# Edits to an antibody Fv modelled against ATP synthase epsilon chain

Target, ATP synthase epsilon chain from Ponticaulis: MSDAKLNFSLVSPARELFSGQVDHVIAPGSEGEFGVLPNHAPFMSTLRSGRVRIIDGNEVHRYFVHGGFADVTPEGLTILAEEAIRLEDLNEEGIREAITKAEIARSQAGDDKVAQFKAEGDIQRLKAQLEALSEAHH

Starting Fv, numbered sequentially along each chain: VH: EVQLVESGPGLVQPSQSLSITCTVSGFSFNVHMFHWVRQSPGKGLEWLGVIVGERFLRYNAAFISRLSITKDNSKSQVFFKMNSLQPNDTAVYYCDRFGIGGDGDHYWGQGTLVTVSA VL: DVLMTQSPLSLPVSLGDQASISCRSSQTLSNYPGYALVEWYLQKPGQSPKLLIYKSNNRAYGVPDRFSGSGSGTDFTLKISRVEAEDLGVYYCFQFQFGPYTFGGGTKLEIK

Backbone model:
Amino acid sequence: MSDAKLNFSLVSPARELFSGQVDHVIAPGSEGEFGVLPNHAPFMSTLRSGRVRIIDGNEVHRYFVHGGFADVTPEGLTILAEEAIRLEDLNEEGIREAITKAEIARSQAGDDKVAQFKAEGDIQRLKAQLEALSEAHH
Amino acid sequence: EVQLVESGPGLVQPSQSLSITCTVSGFSFNVHMFHWVRQSPGKGLEWLGVIVGERFLRYNAAFISRLSITKDNSKSQVFFKMNSLQPNDTAVYYCDRFGIGGDGDHYWGQGTLVTVSA
Amino acid sequence: DVLMTQSPLSLPVSLGDQASISCRSSQTLSNYPGYALVEWYLQKPGQSPKLLIYKSNNRAYGVPDRFSGSGSGTDFTLKISRVEAEDLGVYYCFQFQFGPYTFGGGTKLEIK
């Protein structure tokens, strides 16, 4: 039995998306999902694109994360992400529409190699959001 | 086109501080993570730290006591400061933009050579 | 810290040869499914490193298909099927799965 709470922050370059004391965080590690509890050993690990689940009592908050890493210190857990969005705010139809727009942008980039590469990255990121939505059914 | 350009002092005396400015263009600055890396003959390539947003920082533990990274979103600039330089800190210092999602988008600055006189 | 050990340190070749460069990590690196956060770079004299391979086995945009990456766990390999003069320089592997992020010591590809 533990009454300790985990200090947790989810941060992007633009803003802090979540901050508080929680029971448990489950993050998409490189070898599979891993859990962080209070007093977890320190480490720093890059995350695969996927869902982060934040568990506090009966509440579960779910985010999609891309380009992130988990940073565990004695003060708690920080997840840093290039992109983070609440799973409930993702819209499957909107994501599919954005994929179509990115595919058009890729085809229209012509000789602009930077634009081609960016469009391809956008497509891959959006497809990872669709995968995260299908995983959230449980 | 993505460009990162480091501007530094070139020559530094022992025990002095090093300040380098990285100016970034070609991408939206405020949505990326920025890293510092150095390259020296004795130790090769070393990752020094990362800044995310205005305030989140993680430094390589070997440098944490003397390293400071800041940024100014309005100028699209990242600032690197390292105190108490010694001759073995002689290196080319790079400002890097890369996403840790593994998307193959690692962009290096041209680097700036910093020599610490013996 | 994850130590990345490259071999060989120097690889003399003739143009047209196949070249193979190894990188071994002190910890298992894998990013399910099917790749690791390992990159390969080429640095030519006076230049910054340039990305060749990302996610252990994907060529970066614009990189010729004579370059290939493979490996998993602790063993990663970069292969060049037919070395050209523009391929000469120093090759580095890089891992960013675990902080602090770390580079291999380099392999110099040079003419015999």
């Amino acid at each position: 039995m533990s009454d300790a709470k985990l200090n947790f922050s989810l941060v992007s370059p633009a803003r802090e998306l979540f901050s508080g004391q929680v029971d448990h965080v489950i993050a998409p590690g490189s070898e599979g999902e891993f859990g962080v509890l209070p007093n977890h050993a320190p480490f720093m690990s890059t995350l695969r694109s996927g869902r982060v689940r934040i568990i506090d009592g009966n509440e579960v908050h779910r985010y999609f994360v891309h380009g992130g890493f988990a940073d565990v210190t004695p003060e708690g857990l920080t997840i840093l992400a290039e992109e983070a969005i609440r799973l409930e705010d993702l819209n499957e139809e909107g994501i599919r529409e954005a994929i179509t727009k990115a595919e058009i942008a890729r085809s229209q980039a012509g000789d602009d190699k930077v634009a081609q590469f960016k469009a391809e990255g956008d497509i891959q990121r959006l497809k990872a959001q669709l995968e995260a939505l299908s995983e959230a059914h449980h | 086109e993505v460009q990162l350009v480091e501007s530094g002092p070139g020559l530094v005396q022992p025990s002095q501080s090093l300040s380098i400015t990285c100016t970034v263009s070609g991408f939206s600055f405020n949505v990326h993570m920025f890293h510092w890396v150095r390259q020296s003959p004795g130790k090769g390539l070393e990752w020094l730290g990362v800044i995310v947003g205005e305030r989140f920082l993680r430094y390589n533990a070997a440098f944490i006591s003397r390293l400071s990274i800041t940024k100014d979103n309005s100028k699209s600039q990242v600032f690197f400061k390292m105190n108490s330089l010694q001759p073995n800190d002689t290196a080319v210092y790079y400002c890097d933009r890369f996403g840790i999602g593994g998307d193959g988008d690692h962009y290096w600055g041209q680097g700036t050579l910093v020599t610490v006189s013996a | 810290d994850v130590l990345m050990t490259q071999s060989p340190l120097s690889l003399p070749v003739s143009l047209g040869d196949q070249a193979s460069i190894s990188c071994r990590s002190s910890q298992t690196l894998s990013n399910y499914p099917g790749y690791a956060l390992v990159e390969w770079y080429l640095q030519k004299p006076g230049q910054s490193p340039k990305l060749l391979i990302y996610k252990s086995n994907n060529r970066a945009y614009g990189v010729p298909d004579r370059f290939s990456g493979s490996g998993s766990g602790t063993d990663f390999t970069l292969k060049i099927s037919r070395v050209e003069a523009e391929d000469l320089g120093v090759y580095y592997c890089f891992q960013f799965q675990f902080g602090p992020y770390t580079f291999g010591g380099g392999t110099k590809l040079e003419i015999k």

All structures and effects on binding are computed estimates, presumably reasonable but not measured.

## 1. Light p.Pro100Arg

In the light p.Pro100Arg variant, the predicted interaction with the target was greatly weakened. This CDR-L3 proline had only grazed target Met44, and the variant could not be placed reliably. Proline may have mattered more for shaping the loop than for contact. The starting Fv remained the best design so far.

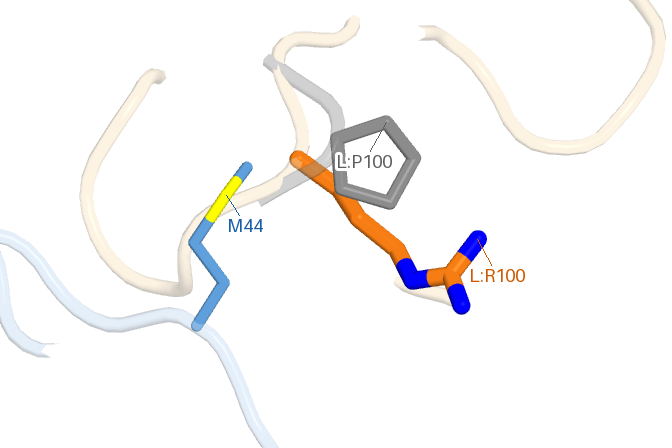
Light p.Pro100Arg is overlaid on the earlier pose near target Met44, with the old side chain gray, the new one orange and target residues blue. Here and below, any dashes link polar atoms that lie close in one sampled model; a bond that most other predictions lack is treated as absent in the text.

## 2. Heavy p.Val52Lys

In predicted binding, the heavy p.Val52Lys variant was impaired, and it was dropped. This CDR-H2 valine had rested against target Pro13 and Leu80, whereas lysine yielded no dependable model of the complex. A charge was probably ill suited to these nonpolar neighbors.

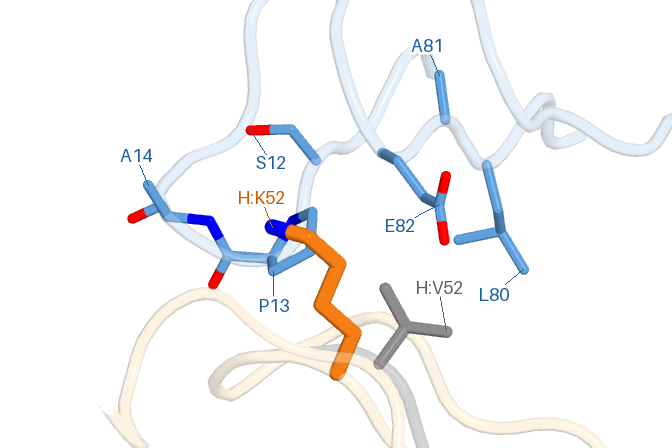
Heavy p.Val52Lys is overlaid on the earlier pose near target Pro13 and Leu80.

## 3. Heavy p.Val52Met + light p.Tyr35Asp + light p.Tyr101Met

These edits were predicted to leave the Fv better able to bind the target, and all were carried forward. Heavy Met52 retained target Pro13 and Leu80 and also reached Glu82. In CDR-L1, light Asp35 formed a salt bridge with target Arg48, where tyrosine had made no lasting contact. In CDR-L3, light Met101 gave up the tyrosine's hydrogen bond to target Thr46. The new charge pair plausibly helped, but no edit was tested alone.

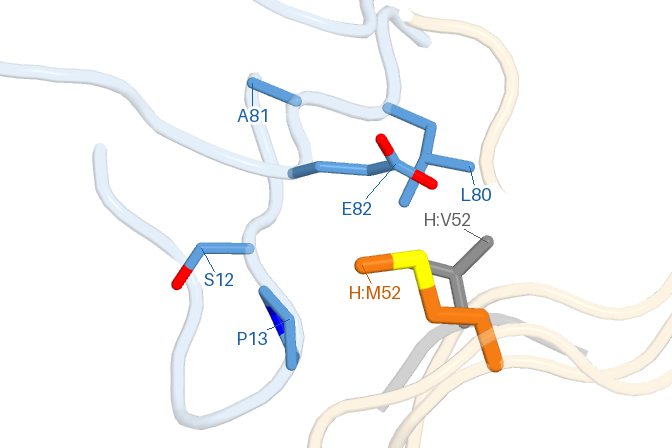
Heavy p.Val52Met is shown with target Pro13, Leu80 and Glu82.

## 4. Heavy p.Ile100Phe

With heavy p.Ile100Phe introduced, the computed affinity rose, and this variant became the best design so far. The CDR-H3 isoleucine had touched target Thr46, Gly67, Gly68 and Phe69, with a backbone hydrogen bond to Glu82. Phenylalanine lay against target Gly67, Phe69 and Leu80, and light Met101 now met Phe69 too. An aromatic ring probably covered this hydrophobic strand surface more effectively.

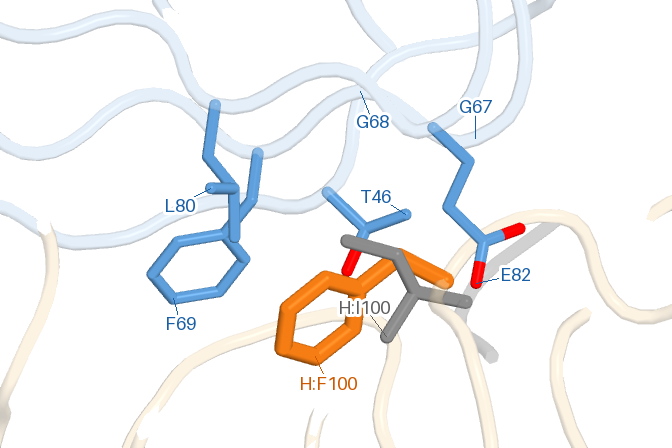
Heavy p.Ile100Phe is shown with target Gly67, Phe69 and Leu80.

## 5. Heavy p.Asp103Pro

The modelled effect of heavy p.Asp103Pro on binding was strongly detrimental, and the edit was discarded. This CDR-H3 aspartate had hydrogen-bonded to target His66 while lying near the similarly charged Glu82. Proline instead contacted target Phe117, on a helix, and light Tyr32 left target Arg48. The lost hydrogen bond or a stiffer loop may have outweighed any relief of repulsion.

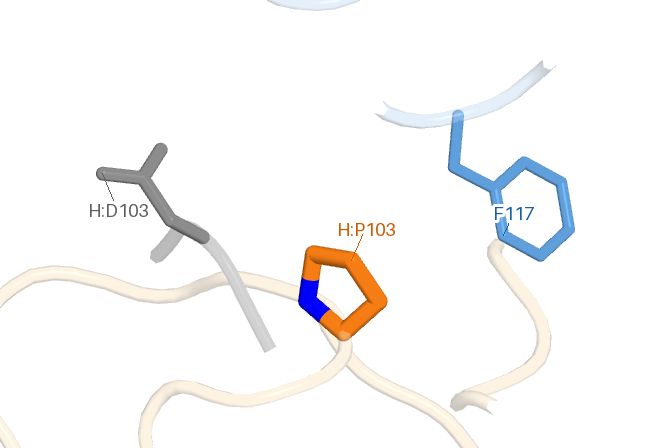
Heavy p.Asp103Pro is shown near target Phe117, with the old binder overlaid on the new pose.

## 6. Heavy p.Arg58Lys + light p.Gln97Tyr + light p.Phe98Gln

With these edits, the Fv was predicted to grip the target far worse, and the set was dropped. Heavy Arg58 in CDR-H2 had formed a salt bridge with target Asp71. In CDR-L3, light Gln97 had touched target Ser30 and paired with the Thr46 backbone, while light Phe98 lay against target Ser45. No reliable complex emerged. Lysine conserved the charge, making the CDR-L3 edits likelier causes, although none was isolated.

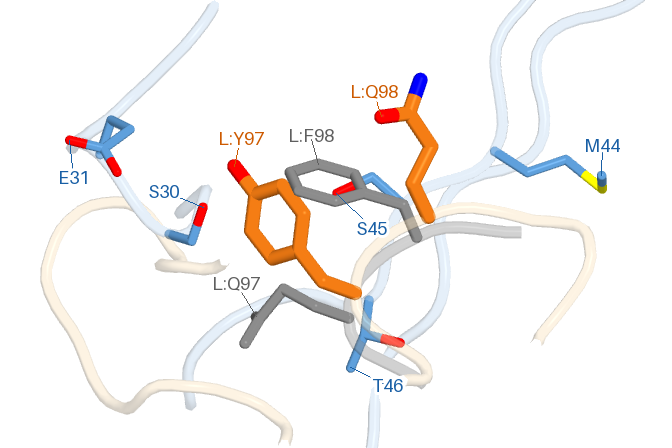
Light p.Gln97Tyr + p.Phe98Gln is overlaid on the earlier pose near target Ser30, Ser45 and Thr46.

## 7. Heavy p.Phe56Tyr

In the heavy p.Phe56Tyr variant, the modelled interaction was weakened, so phenylalanine was kept. This CDR-H2 ring had contacted target Phe69 and Leu80. Tyrosine retained Leu80, touched Thr78 and hydrogen-bonded to Asp71, but left Phe69. The Fv also settled differently, and heavy Arg58 lost its packing against target Asp71. The hydroxyl may have drawn the ring away from a more useful nonpolar contact.

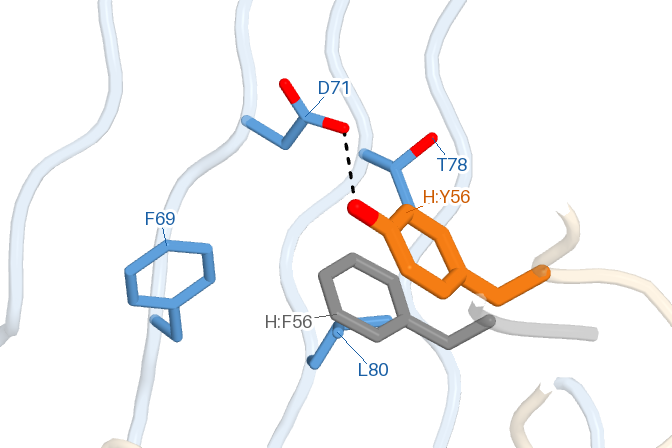
Heavy p.Phe56Tyr is shown with target Phe69, Asp71, Thr78 and Leu80.

## 8. Heavy p.Met33Lys + heavy p.Phe100Asn + light p.Leu37His

In predicted binding, this variant was severely impaired, and it was not retained. Heavy Met33 in CDR-H1 had met target Leu80 and Glu82, heavy Phe100 had covered target Gly67, Phe69 and Leu80, and light Leu37 in CDR-L1 had touched target Thr46. The variant could not be positioned with confidence. Each edit made a hydrophobic contact residue polar, which probably eroded the interface, though their shares were unresolved.

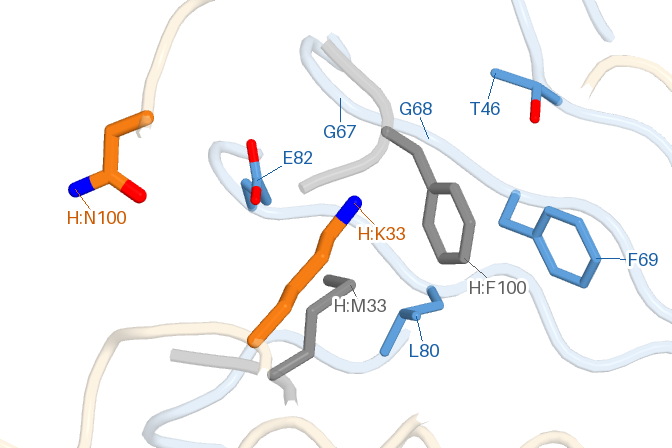
Heavy p.Met33Lys + p.Phe100Asn is overlaid on the earlier pose near target Phe69, Leu80 and Glu82.

## 9. Light p.Thr28Lys

Light p.Thr28Lys was expected to leave the Fv better able to bind, and the variant became the best design so far. Both threonine and lysine at this CDR-L1 position only brushed target Glu31, while light Asn31 gained a hydrogen bond to that glutamate's backbone. A positive charge near an acidic loop may have helped, but no salt bridge appeared, and the contacts offered only a partial explanation.

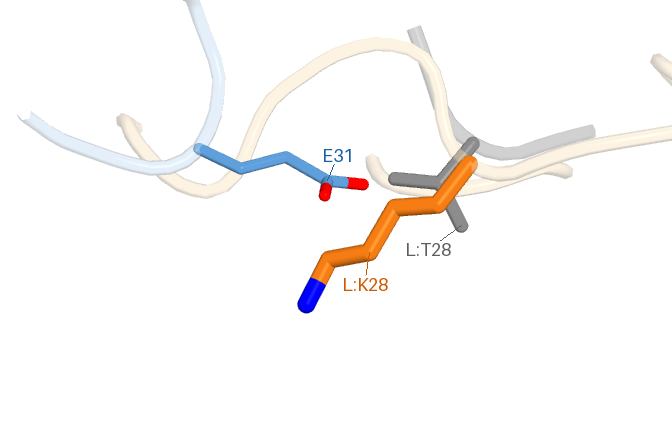
Light p.Thr28Lys is shown with target Glu31.

## 10. Light p.Gly99Leu

With light p.Gly99Leu introduced, the predicted affinity fell sharply, and the edit was discarded. This CDR-L3 glycine had formed a backbone-to-backbone hydrogen bond with target Met44. Leucine touched Met44 without that bond, and the Fv moved, separating heavy Phe56 from target Phe69 and heavy Asp103 from target His66. A side chain probably obstructed the close approach of the backbones.

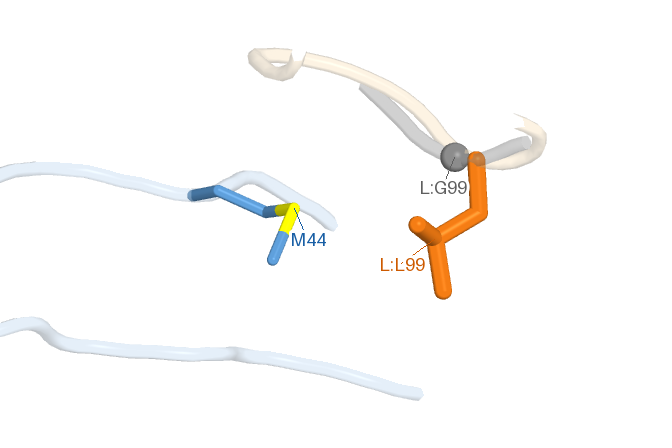
Light p.Gly99Leu is shown near target Met44, with the old binder overlaid on the new pose.

## 11. Heavy p.Gly99Trp + light p.Asp35Glu + light p.Gly99Ser

The computed effect of these edits on binding was highly detrimental, and none was kept. In CDR-H3, heavy Trp99 reached target Leu80, Ala81 and Glu82, where glycine had only skimmed Glu82. However, light Glu35 lacked the salt bridge to target Arg48, and light Ser99 lacked the backbone bond to target Met44. The Fv was repositioned, and heavy Phe56 left target Phe69. Added bulk or either lost bond could have been responsible.

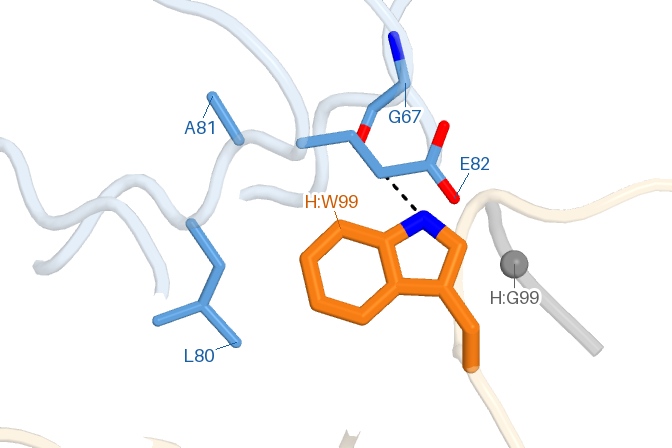
Heavy p.Gly99Trp is shown with target Leu80, Ala81 and Glu82.

## 12. Heavy p.Phe56His

With heavy p.Phe56His, the Fv was predicted to grip the target worse, and phenylalanine again stayed. Histidine preserved the contacts with target Thr78 and Leu80 and added a hydrogen bond to Asp71, but lost Phe69. Tyrosine had made the same trade, suggesting that contact with target Phe69 was worth more than this hydrogen bond.

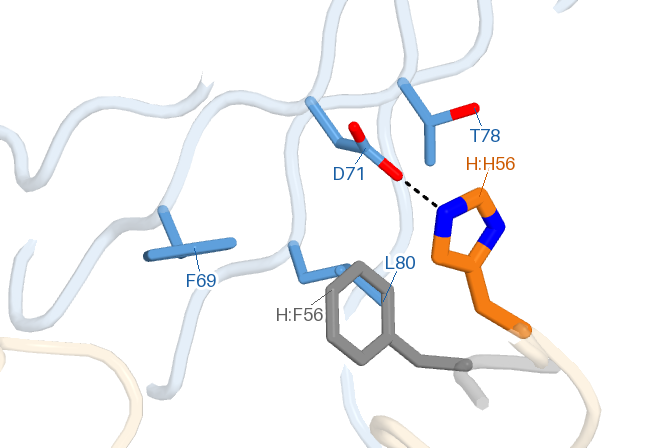
Heavy p.Phe56His is shown with target Phe69, Asp71, Thr78 and Leu80.

## 13. Heavy p.Met33Phe + p.Met52Val + p.Arg58Lys

In this variant, the predicted interaction was strengthened, and it became the best design so far. Heavy Phe33 kept target Glu82 and exchanged Leu80 for Pro13. The restored heavy Val52 held target Pro13 and Leu80 but released Ser12. Heavy Lys58 preserved the salt bridge to target Asp71 and also touched Met44, while heavy Glu54 gained a backbone-to-backbone hydrogen bond with target Pro13. A closer fit around this target loop may explain the gain, which could not be assigned to one edit. Lysine's compatibility here also pointed toward the light-chain edits in design 6.

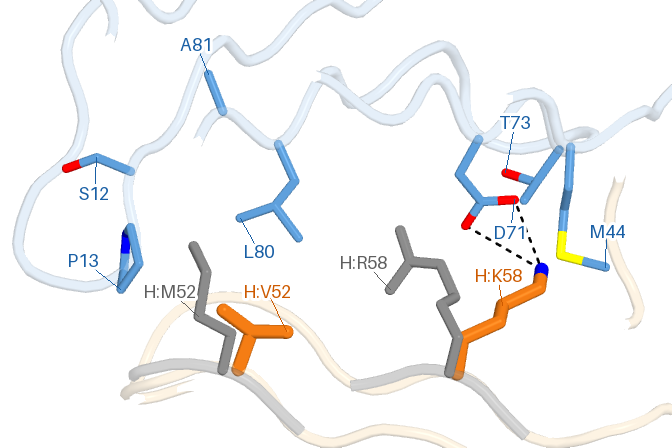
Heavy p.Met52Val + p.Arg58Lys is shown with target Pro13, Met44, Asp71 and Leu80.

## 14. Light p.Gln97Met

In modelled binding, the light p.Gln97Met variant was impaired, and it was set aside. Methionine kept the contact with target Ser30 and the backbone pairing with Thr46, but could not reproduce the hydrogen bond from glutamine's side chain to the Thr46 backbone. Heavy Glu54 also lost its bond to target Pro13. The amide therefore seemed to contribute more than bulk.

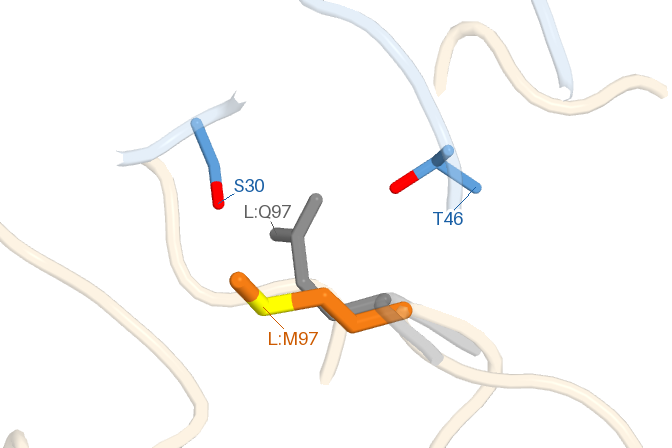
Light p.Gln97Met is shown with target Ser30 and Thr46.

## 15. Heavy p.Phe56His + p.Gly99Ser + p.Gly102Tyr

These edits were predicted to leave the Fv less able to bind, and they were not adopted. Heavy His56 touched target Val11 in place of Phe69, Asp71, Thr78 and Leu80. In CDR-H3, heavy Ser99 hydrogen-bonded to target Glu82, and heavy Tyr102 grazed target Leu47, Arg48 and Ser49, where glycine had made no stable contact. Histidine had already been unfavorable alone and probably contributed, leaving the other edits' effects uncertain.

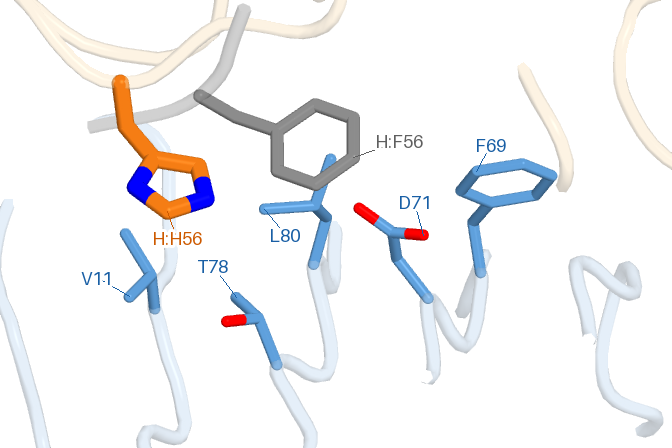
Heavy p.Phe56His is shown with target Val11, Phe69, Asp71, Thr78 and Leu80.

## 16. Light p.Gly99Leu

With light p.Gly99Leu introduced into the updated Fv, the computed affinity fell, and glycine was retained. Leucine contacted target Met44 and Phe69, but again sacrificed the backbone bond to Met44. Light Phe96 and the light Gln97 side chain also lost hydrogen bonds to target Thr46. Extra hydrophobic contact apparently did not compensate for loosening CDR-L3 from this strand.

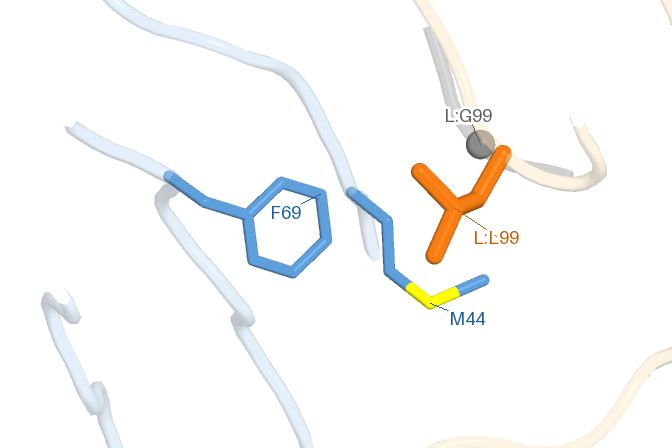
Light p.Gly99Leu is shown with target Met44 and Phe69.

## 17. Heavy p.Gly101Gln + heavy p.Gly104Asp + light p.Pro33Asp

The predicted effect of these edits on binding was strongly detrimental, and they were discarded. The CDR-H3 glycines had lain lightly against the target, heavy Gly101 near His66, Gly67 and Glu82 and heavy Gly104 near Phe117. Heavy Gln101 touched target Gly67 and hydrogen-bonded to the Leu47 backbone, while heavy Asp104 made no persistent contact. In CDR-L1, light Asp33 met the likewise acidic target Glu31, where proline had no stable partner. The Fv changed position, and heavy Phe56 left target Phe69. Reduced loop flexibility or charge repulsion may have contributed.

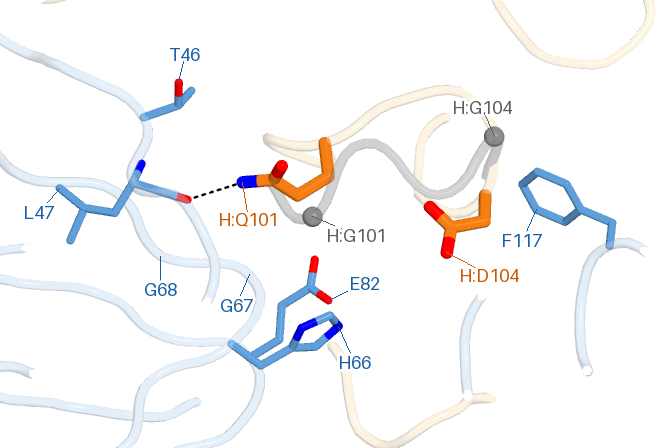
Heavy p.Gly101Gln + p.Gly104Asp is shown with target Leu47, His66, Gly67 and Phe117.

## Final design and target preferences

Design 13 was the overall best, with a confidently modelled interface and far better predicted binding than the starting Fv. It carried heavy p.Met33Phe + p.Arg58Lys + p.Ile100Phe and light p.Thr28Lys + p.Tyr35Asp + p.Tyr101Met.

Final sequence: VH: EVQLVESGPGLVQPSQSLSITCTVSGFSFNVHFFHWVRQSPGKGLEWLGVIVGERFLKYNAAFISRLSITKDNSKSQVFFKMNSLQPNDTAVYYCDRFGFGGDGDHYWGQGTLVTVSA VL: DVLMTQSPLSLPVSLGDQASISCRSSQKLSNYPGDALVEWYLQKPGQSPKLLIYKSNNRAYGVPDRFSGSGSGTDFTLKISRVEAEDLGVYYCFQFQFGPMTFGGGTKLEIK

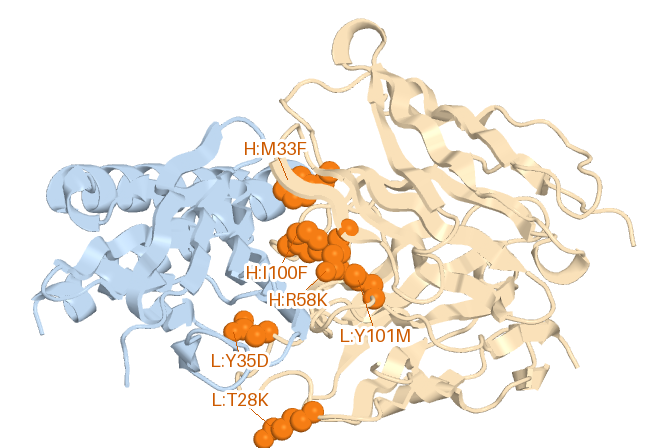
The final complex is shown with the target pale blue, the binder pale orange and side chains differing from the start as orange spheres.

The predictions favored hydrophobic coverage of target Pro13, Phe69 and Leu80, with phenylalanine at heavy 56 and 100 and valine or methionine at heavy 52. Along target Met44 to Thr46, they favored close backbone pairing with CDR-L3, supported by light Gly99, Pro100 and the amide of Gln97.

Around these regions, the better-ranked designs paired arginine or lysine at heavy 58 with target Asp71, light Asp35 with target Arg48, and heavy Asp103 with target His66. Lysine was preferred to threonine at light 28, near target Glu31. Heavy Phe33, light Asp35 and light Met101 arrived only in combinations, so their individual value remained uncertain.

The predictions argued against a charge at heavy 52, polar rings at heavy 56, proline at heavy 103 and a side chain at light 99. Combinations that replaced CDR-H3 glycines also fared worse. New contacts were generally not favored when they cost the packing on target Phe69 or the hydrogen bonds to the Met44 to Thr46 backbone.